The target is the bacterial biotin carboxyl carrier protein of acetyl-CoA carboxylase.

Target sequence: MAASKIQSPLPGIFYRRPAPDQPNFKEVGDKIEAGDVIGLVEVMKTYTQIQSDVNGVITAFLVDNETSVTPGQVLAEIKT

Starting minibinder sequence: EERLRLLEEAASSSLEEYLETLKSYYDLDPDFSYESKGDKPEVYYITFLGPDGKPVNLEITLEDKKDSRTVNFNFYDENGNFQGSTRLKFEKLQ

This is the structural model for those sequences.
Amino acid sequence: MAASKIQSPLPGIFYRRPAPDQPNFKEVGDKIEAGDVIGLVEVMKTYTQIQSDVNGVITAFLVDNETSVTPGQVLAEIKT
Amino acid sequence: EERLRLLEEAASSSLEEYLETLKSYYDLDPDFSYESKGDKPEVYYITFLGPDGKPVNLEITLEDKKDSRTVNFNFYDENGNFQGSTRLKFEKLQ
Repeated sequence: MAASKIQSPLPGIFYRRPAPDQPNFKEVGDKIEAGDVIGLVEVMKTYTQIQSDVNGVITAFLVDNETSVTPGQVLAEIKT
Repeated sequence: EERLRLLEEAASSSLEEYLETLKSYYDLDPDFSYESKGDKPEVYYITFLGPDGKPVNLEITLEDKKDSRTVNFNFYDENGNFQGSTRLKFEKLQ
């Protein structure tokens, strides 16, 4: 049973959704494919899409919406 | 804060500039290394301390396309075991 983590390569603010009044990009239990957006990291008012590089199912989100992150911090776990 | 902006600007220029900016941000020793994969010498290896204080080994690759730039980050633990990967996509202005 393989597991993969999505870790932030940048410090910043993590967002689970594209806007405050919109649904999250993904939820725990969702199927995910390589290239799917799972969140954004905001750095100096610039938003960068965080995408999965693997196919699988999201088993956890370890960082809440609008939460500060540091490089290497695990954002989500994927069961491949 | 300015280092973070520089990282994003560097990602739109060249891999070497991007990696120099990353190296400055991660406060890494100048002895990071890279090796060519196939015809593209656009793979870099960086080691830094993660949020738990343990070494994280990072493999960075750059894919540059006409309408976007993608930076792939492959994370390995201190023993070289793959932990996961993250892809950042930057849309180019039209």

All structures and binding outcomes here come from computation rather than measurement.

Q: What do the binder mutations G84→I and L88→W, both in strand 5, do to the starting design?

A: Predicted affinity decreases, so the starting design remains the current lead. G84 only grazes target S4, K5 and Q7, while L88 nestles against target P9, L10, T48 and I50. The variant has no reliable binding pose. Larger side chains may crowd these sites, but either mutation could be responsible.

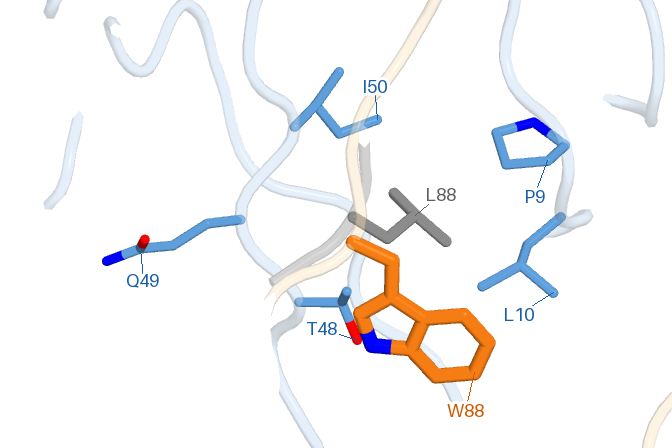
L88→W overlaid on the earlier pose near target P9, L10, T48 and I50, with the old side chain gray, the new one orange and target residues blue. Only one of the repeated predictions is pictured each time, with dashes for its possible hydrogen bonds; a bond that most other predictions lack is treated as absent in the text.

Q: How does the binder fare with F75→K in strand 4 and R87→L in strand 5?

A: The pair is computed to be unfavorable. F75 rests on target Q7, P9 and G72, and R87 makes a backbone hydrogen bond with target Q51 and a salt bridge with target D53. The variant cannot be placed with confidence, plausibly because lysine lacks the aromatic surface and leucine lacks the charge.

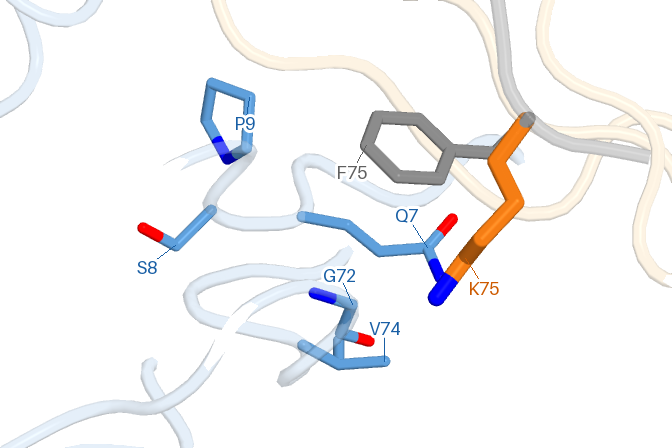
F75→K overlaid on the earlier pose, near target Q7, P9 and G72.

Q: What happens when the loop mutation P51→S accompanies R87→Y?

A: Predicted affinity falls. Binder P51 lies against G72 and Q73 in a target loop, and serine offers less nonpolar surface. Tyrosine cannot reproduce the salt bridge to target D53. Either loss might explain why no dependable pose emerges.

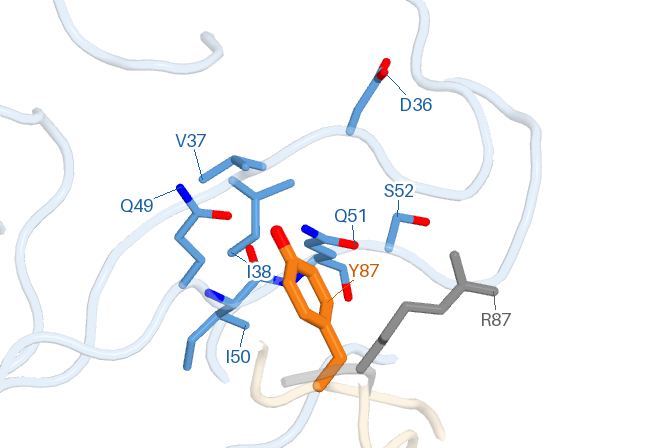
R87→Y overlaid on the earlier pose, near target I38, I50, Q51 and S52.

Q: What is the effect of Y26→V in helix 2 with Q83→L in strand 5?

A: This trial is computed to be unfavorable. Binder Y26 leans on target P71, which the shorter valine may not reach. Binder Q83 bonds to target K5 through its backbone, as leucine could in principle, but the variant's placement is too uncertain to tell.

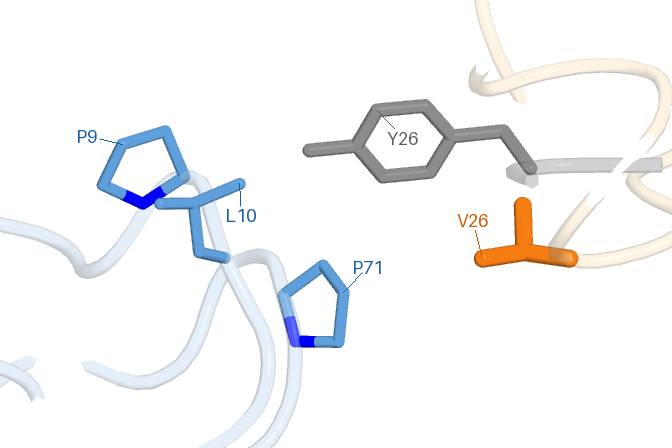
Y26→V overlaid on the earlier pose, near target P9, L10 and P71.

Q: How does the design respond to R87→H and F90→R in strand 5?

A: Its predicted affinity decreases. Histidine is shorter than arginine and mostly neutral, so it is probably a poorer partner for target D53. F90→R puts a charge where the binder lightly brushes target T48. The modelling settles on no clear pose.

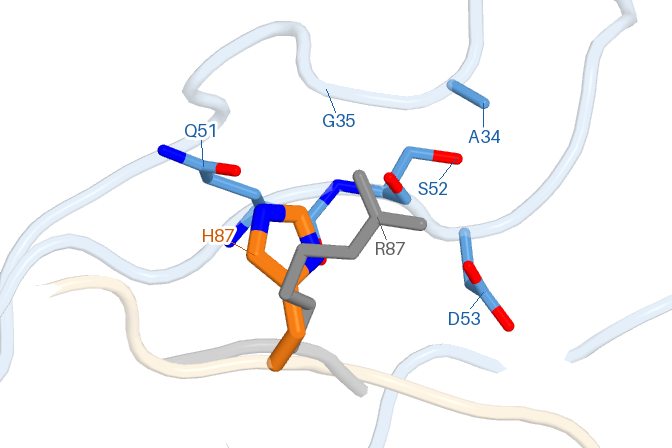
R87→H overlaid on the earlier pose, near target A34, Q51 and D53.

Q: What follows from T86→I and K89→E, also in strand 5?

A: Together they are computed to be unfavorable. Binder T86 sits against target I6, Q7 and P9 and hydrogen-bonds to the Q7 backbone, while K89 skims target T48, Q49 and Q51. Isoleucine's bulk or the charge reversal could be the cause, and there is no trustworthy pose to help distinguish them.

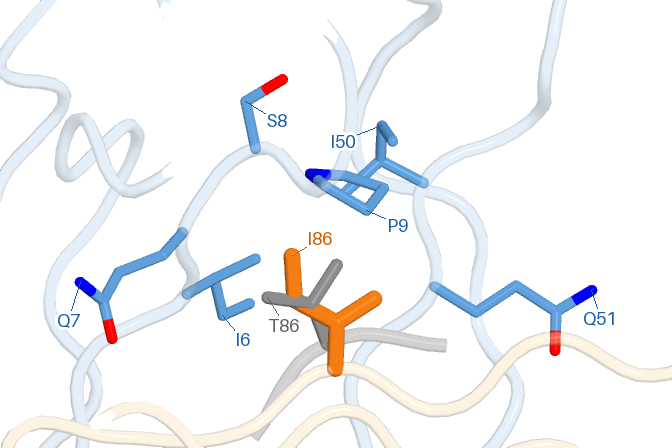
T86→I beside target I6, Q7, P9 and I50.

Q: What do the neighboring mutations Q83→E and G84→W do?

A: They lower predicted affinity and leave the pose unresolved. This stretch of the binder pairs with the backbone of target K5. A large ring in place of glycine may hold the strands apart, though the new negative charge could also contribute.

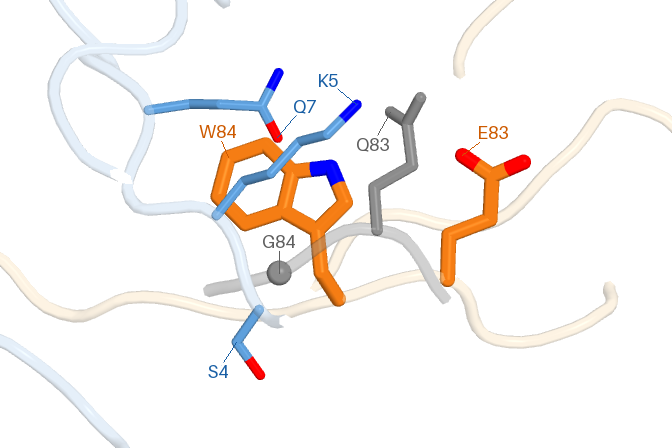
G84→W and Q83→E beside target S4, K5 and Q7.

Q: How does E1→M, at the binder's N-terminus, fare with R87→P?

A: The combination is computed to be unfavorable, with no reliable pose. E1 hardly meets target M44, so suspicion falls on the proline. It lacks both the backbone NH used in strand pairing and the charge that suits target D53.

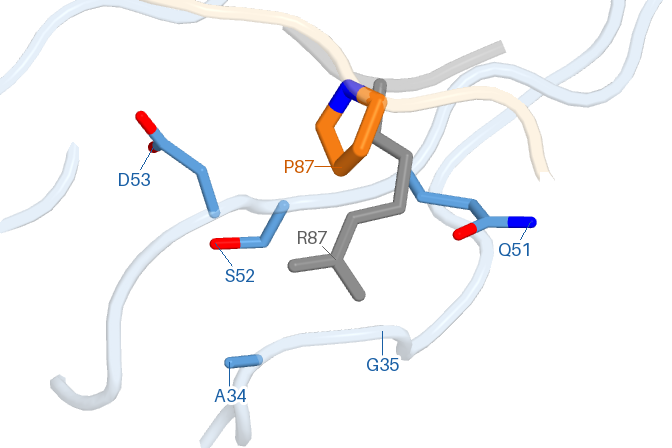
R87→P beside target A34, Q51 and D53.

Q: What happens with N72→R in strand 4 and T86→V in strand 5?

A: Predicted affinity increases, and both mutations pass into the current lead. Where N72 only grazes target D53, R72 lies against it and forms a salt bridge. V86 gives up threonine's hydrogen bond and packing with target Q7, keeps I6 and P9, and adds I50. Binder S85 also switches its backbone hydrogen bond from target K5 to D53. A second positive charge beside the aspartate and a compact hydrophobe on a nonpolar patch both make chemical sense, but the trial isolates neither.

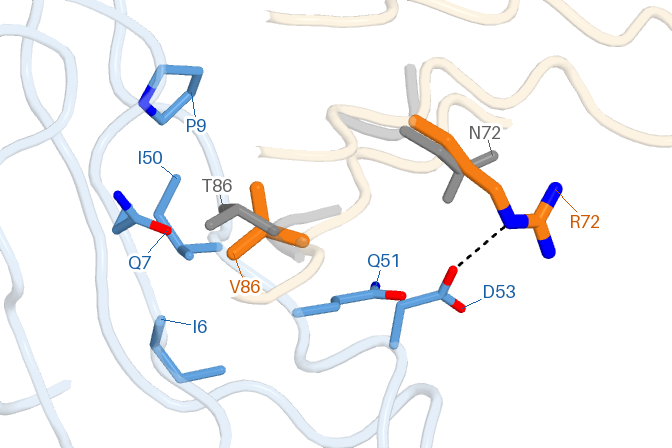
T86→V and N72→R with target I6, P9, I50 and D53.

Q: How does this current lead respond to P51→N and Q83→L?

A: Predicted affinity decreases. N51 loses proline's packing against target G72 and Q73 and merely brushes T70 and P71. L83 keeps the backbone bond to target K5 but loses the hydrogen bond that Q83 makes to target Q7 in the current lead. Binder F75 also leaves target G72, and S85 loses its backbone bond to target D53, suggesting a wider loosening.

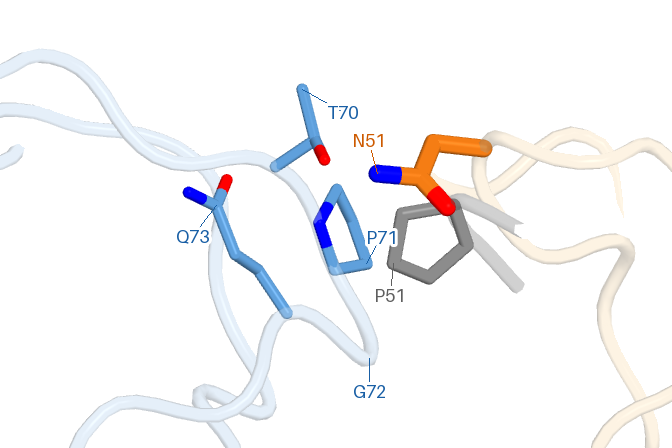
P51→N beside target T70, P71, G72 and Q73.

Q: What is the effect of A10→F in helix 1 with T21→L in helix 2?

A: Predicted affinity is essentially unchanged, and neither mutation is kept. A10 rests on target Y47 and T21 on target V43, whereas neither replacement touches the target consistently. Those contacts may therefore contribute little.

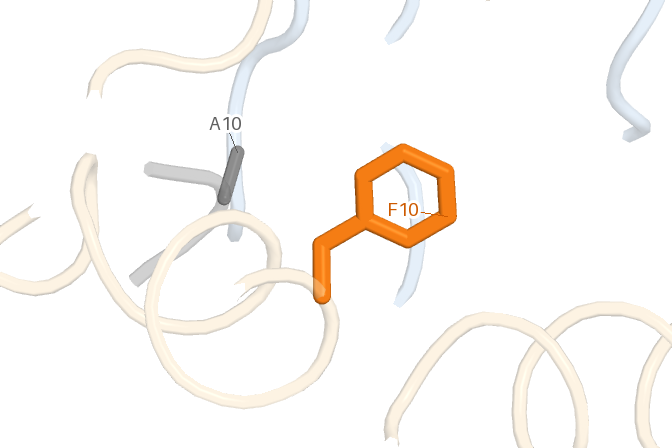
A10→F with the old binder overlaid on the new pose and no target residue near enough to draw.

Q: What do F75→S and G84→A do to the current lead?

A: They are computed to be strongly unfavorable, and no dependable pose remains. Serine removes the ring that covers target Q7, P9 and G72, while alanine adds a methyl group near target K5 and Q7. Both positions figure in earlier losses, always alongside another mutation, so either may matter.

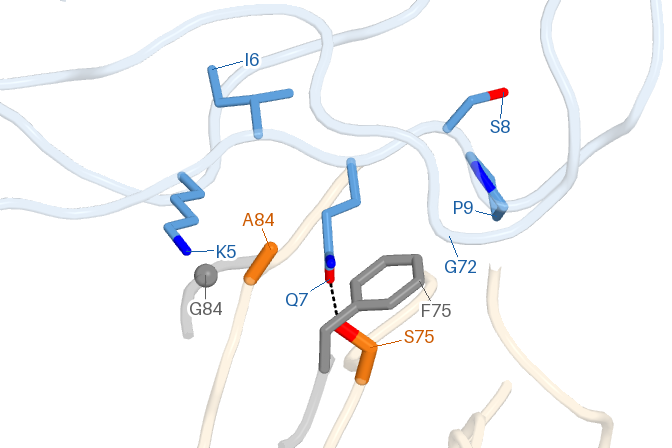
F75→S and G84→A with target K5, Q7, P9 and G72.

Q: How do R72→L and F73→D, adjacent in strand 4, fare?

A: Predicted affinity drops sharply. Leucine cannot form the salt bridge to target D53, and aspartate replaces a ring lying on target P9 with a charge that is costly to bury. The pose is uncertain, so both explanations are inferences.

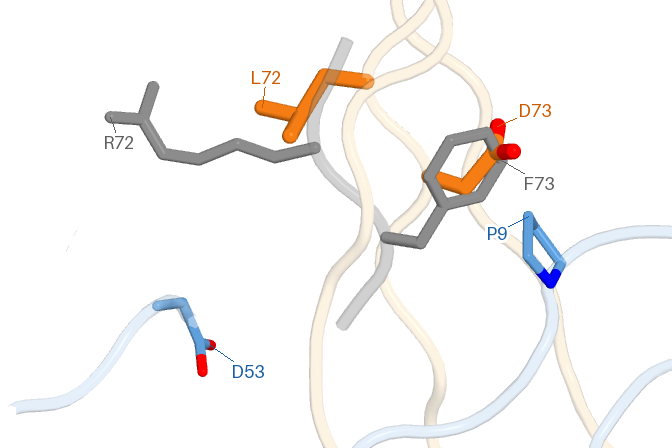
R72→L and F73→D with target P9 and D53.

Q: What results from combining A10→I with R87→E?

A: There is a large decrease in predicted affinity, and the binder cannot be confidently placed. A10 contacts target Y47, but that contact appears dispensable in the A10→F trial. The likelier cause is glutamate, which would repel target D53 where arginine attracts it.

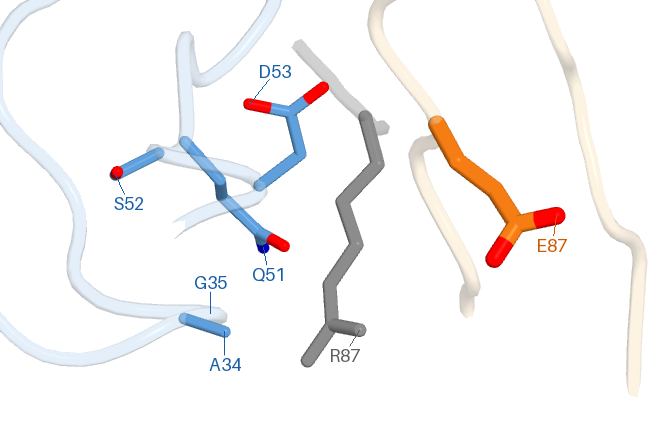
R87→E beside target A34, Q51 and D53.

Q: What happens when P51→N is paired with G84→W?

A: The pair is computed to be highly unfavorable. It removes the proline that fits against target G72 and Q73 and adds bulk near target K5 and Q7. Lost packing and crowding are both plausible, though no reliable pose confirms either.

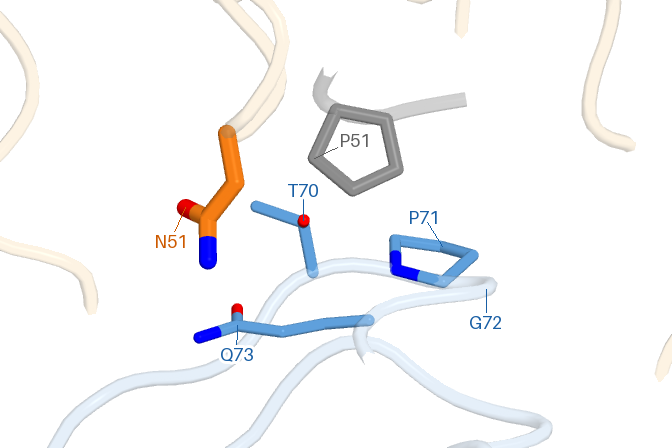
P51→N beside target T70, P71, G72 and Q73.

Q: How does the binder fare with E1→Q at the N-terminus and Y18→F in helix 2?

A: Predicted affinity increases greatly, and this variant becomes the current lead. Position 1 has no lasting target contact before or after, and F18 gives up the contact Y18 makes with target L10. The pose shifts, bringing binder L6 onto target M44 and binder E8 onto target T46. Removing a charge or a hydroxyl may let the helices settle differently, but the mutated residues' own contacts do not explain the gain.

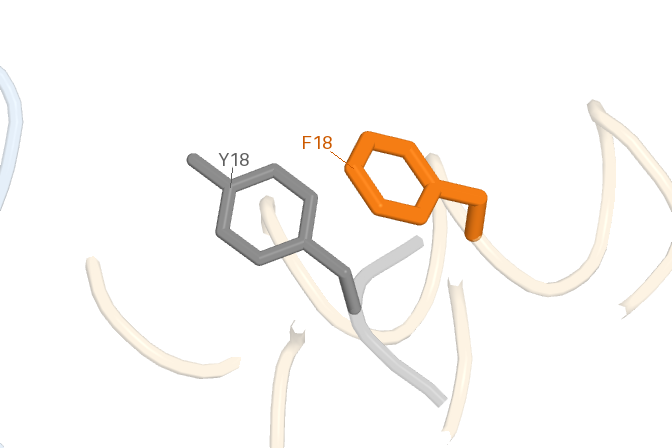
Y18→F with the old binder overlaid on the new pose and no target residue near enough to draw.

Q: What is the effect of L6→I in the N-terminal loop with F48→L in strand 2?

A: The mutations are computed to be unfavorable. Binder residue 6 moves from target M44 to T46, while residue 48 stays on target P71 with a smaller side chain. Both remain hydrophobic, which suggests that shape matters at one or both sites.

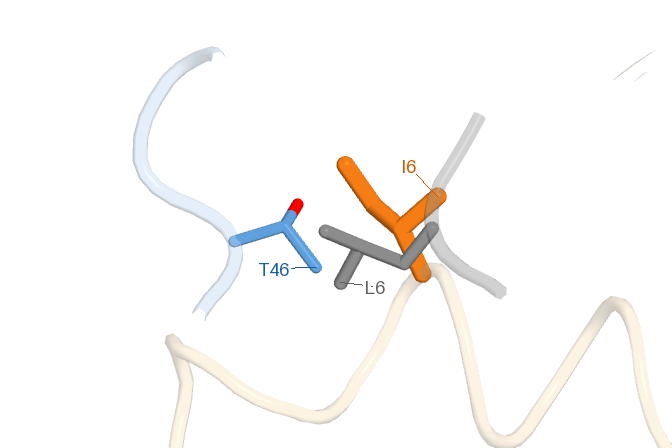
L6→I near target T46, with the old binder overlaid on the new pose.

Q: What follows from L4→I in the same loop together with Y26→R?

A: Predicted affinity decreases steeply. Binder residue 4 trades target M44 for P11. R26 makes no stable contact, whereas Y26 rests on target P71 and hydrogen-bonds to the backbone of target P9. Binder L6 also leaves target M44, and Y25 leaves target L10. Binder E8 moves from target T46 to P11 and V43, and A11 reaches target L10, but these contacts apparently do not compensate.

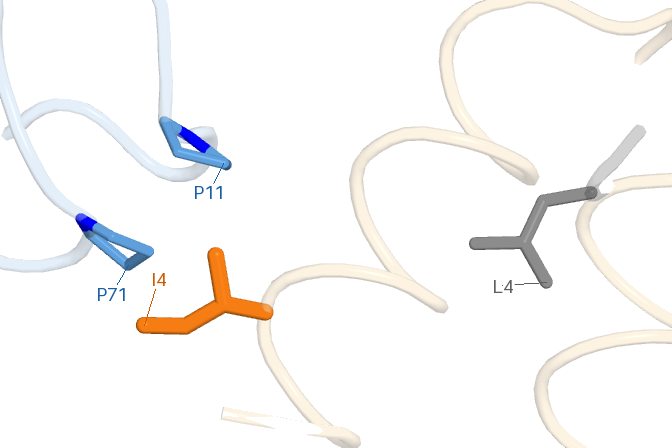
L4→I near target P11 and P71, with the old binder overlaid on the new pose.

Q: What do E8→R in helix 1 and R72→V do?

A: They are computed to be very unfavorable, so the current lead stands. R8 loses glutamate's contact with target T46, and V72 scarcely reaches target D53, with no salt bridge. In the shifted pose, binder F18 and L22 meet target L10 and Y25 meets target P71. However, binder L6 leaves target M44, L88 leaves target L10, and S85 loses its backbone bond to target D53. The missing charge pair is a plausible contributor, although E8→R may share the blame.

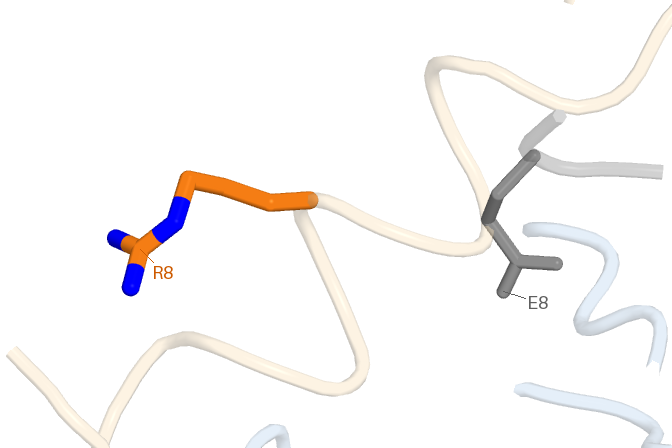
E8→R with the old binder overlaid on the new pose and no target residue near enough to draw.

The best design overall carries E1→Q, Y18→F, N72→R and T86→V. Its predicted affinity is far above that of the starting design, and its interface is modelled with confidence.

Final sequence: QERLRLLEEAASSSLEEFLETLKSYYDLDPDFSYESKGDKPEVYYITFLGPDGKPVNLEITLEDKKDSRTVRFNFYDENGNFQGSVRLKFEKLQ

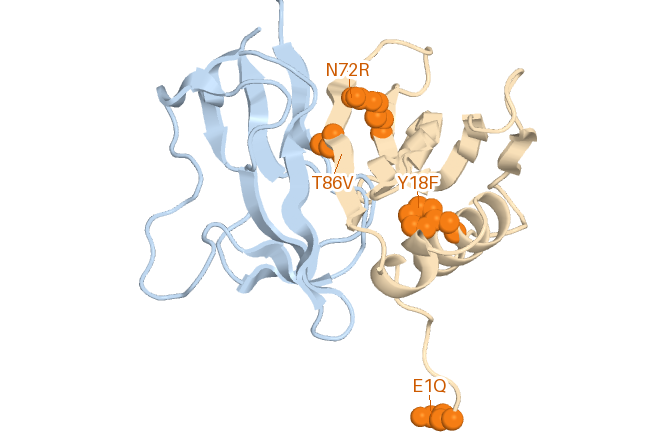
The whole final complex, with the target pale blue, the binder pale orange and the side chains that differ from the start as orange spheres.

The predictions favor a binder whose strand 5 pairs with the target backbone, through Q83, S85 and R87 to target K5, D53 and Q51 respectively. They favor arginines at binder positions 72 and 87 to meet target D53, a compact valine at 86 against target I6, P9 and I50, and leucine at 88 against target P9, L10, T48 and I50.

Around that strand, the favored design covers the target's loops with rings: F73 and F75 on target P9, Y25 on target L10 and P11, Y26 and F48 on target P71, and P51 on target G72 and Q73. Binder L4 and L6 supply nonpolar contact with target M44, and E8 rests on target T46.

Because every trial pairs two mutations, preferences at single positions remain inferences. With that limit, the predictions favor keeping glycine at binder position 84, and avoiding the loss of positive charge at 72 or 87, proline within the pairing strand, and small or charged replacements for the aromatic rings facing target P9 and P71.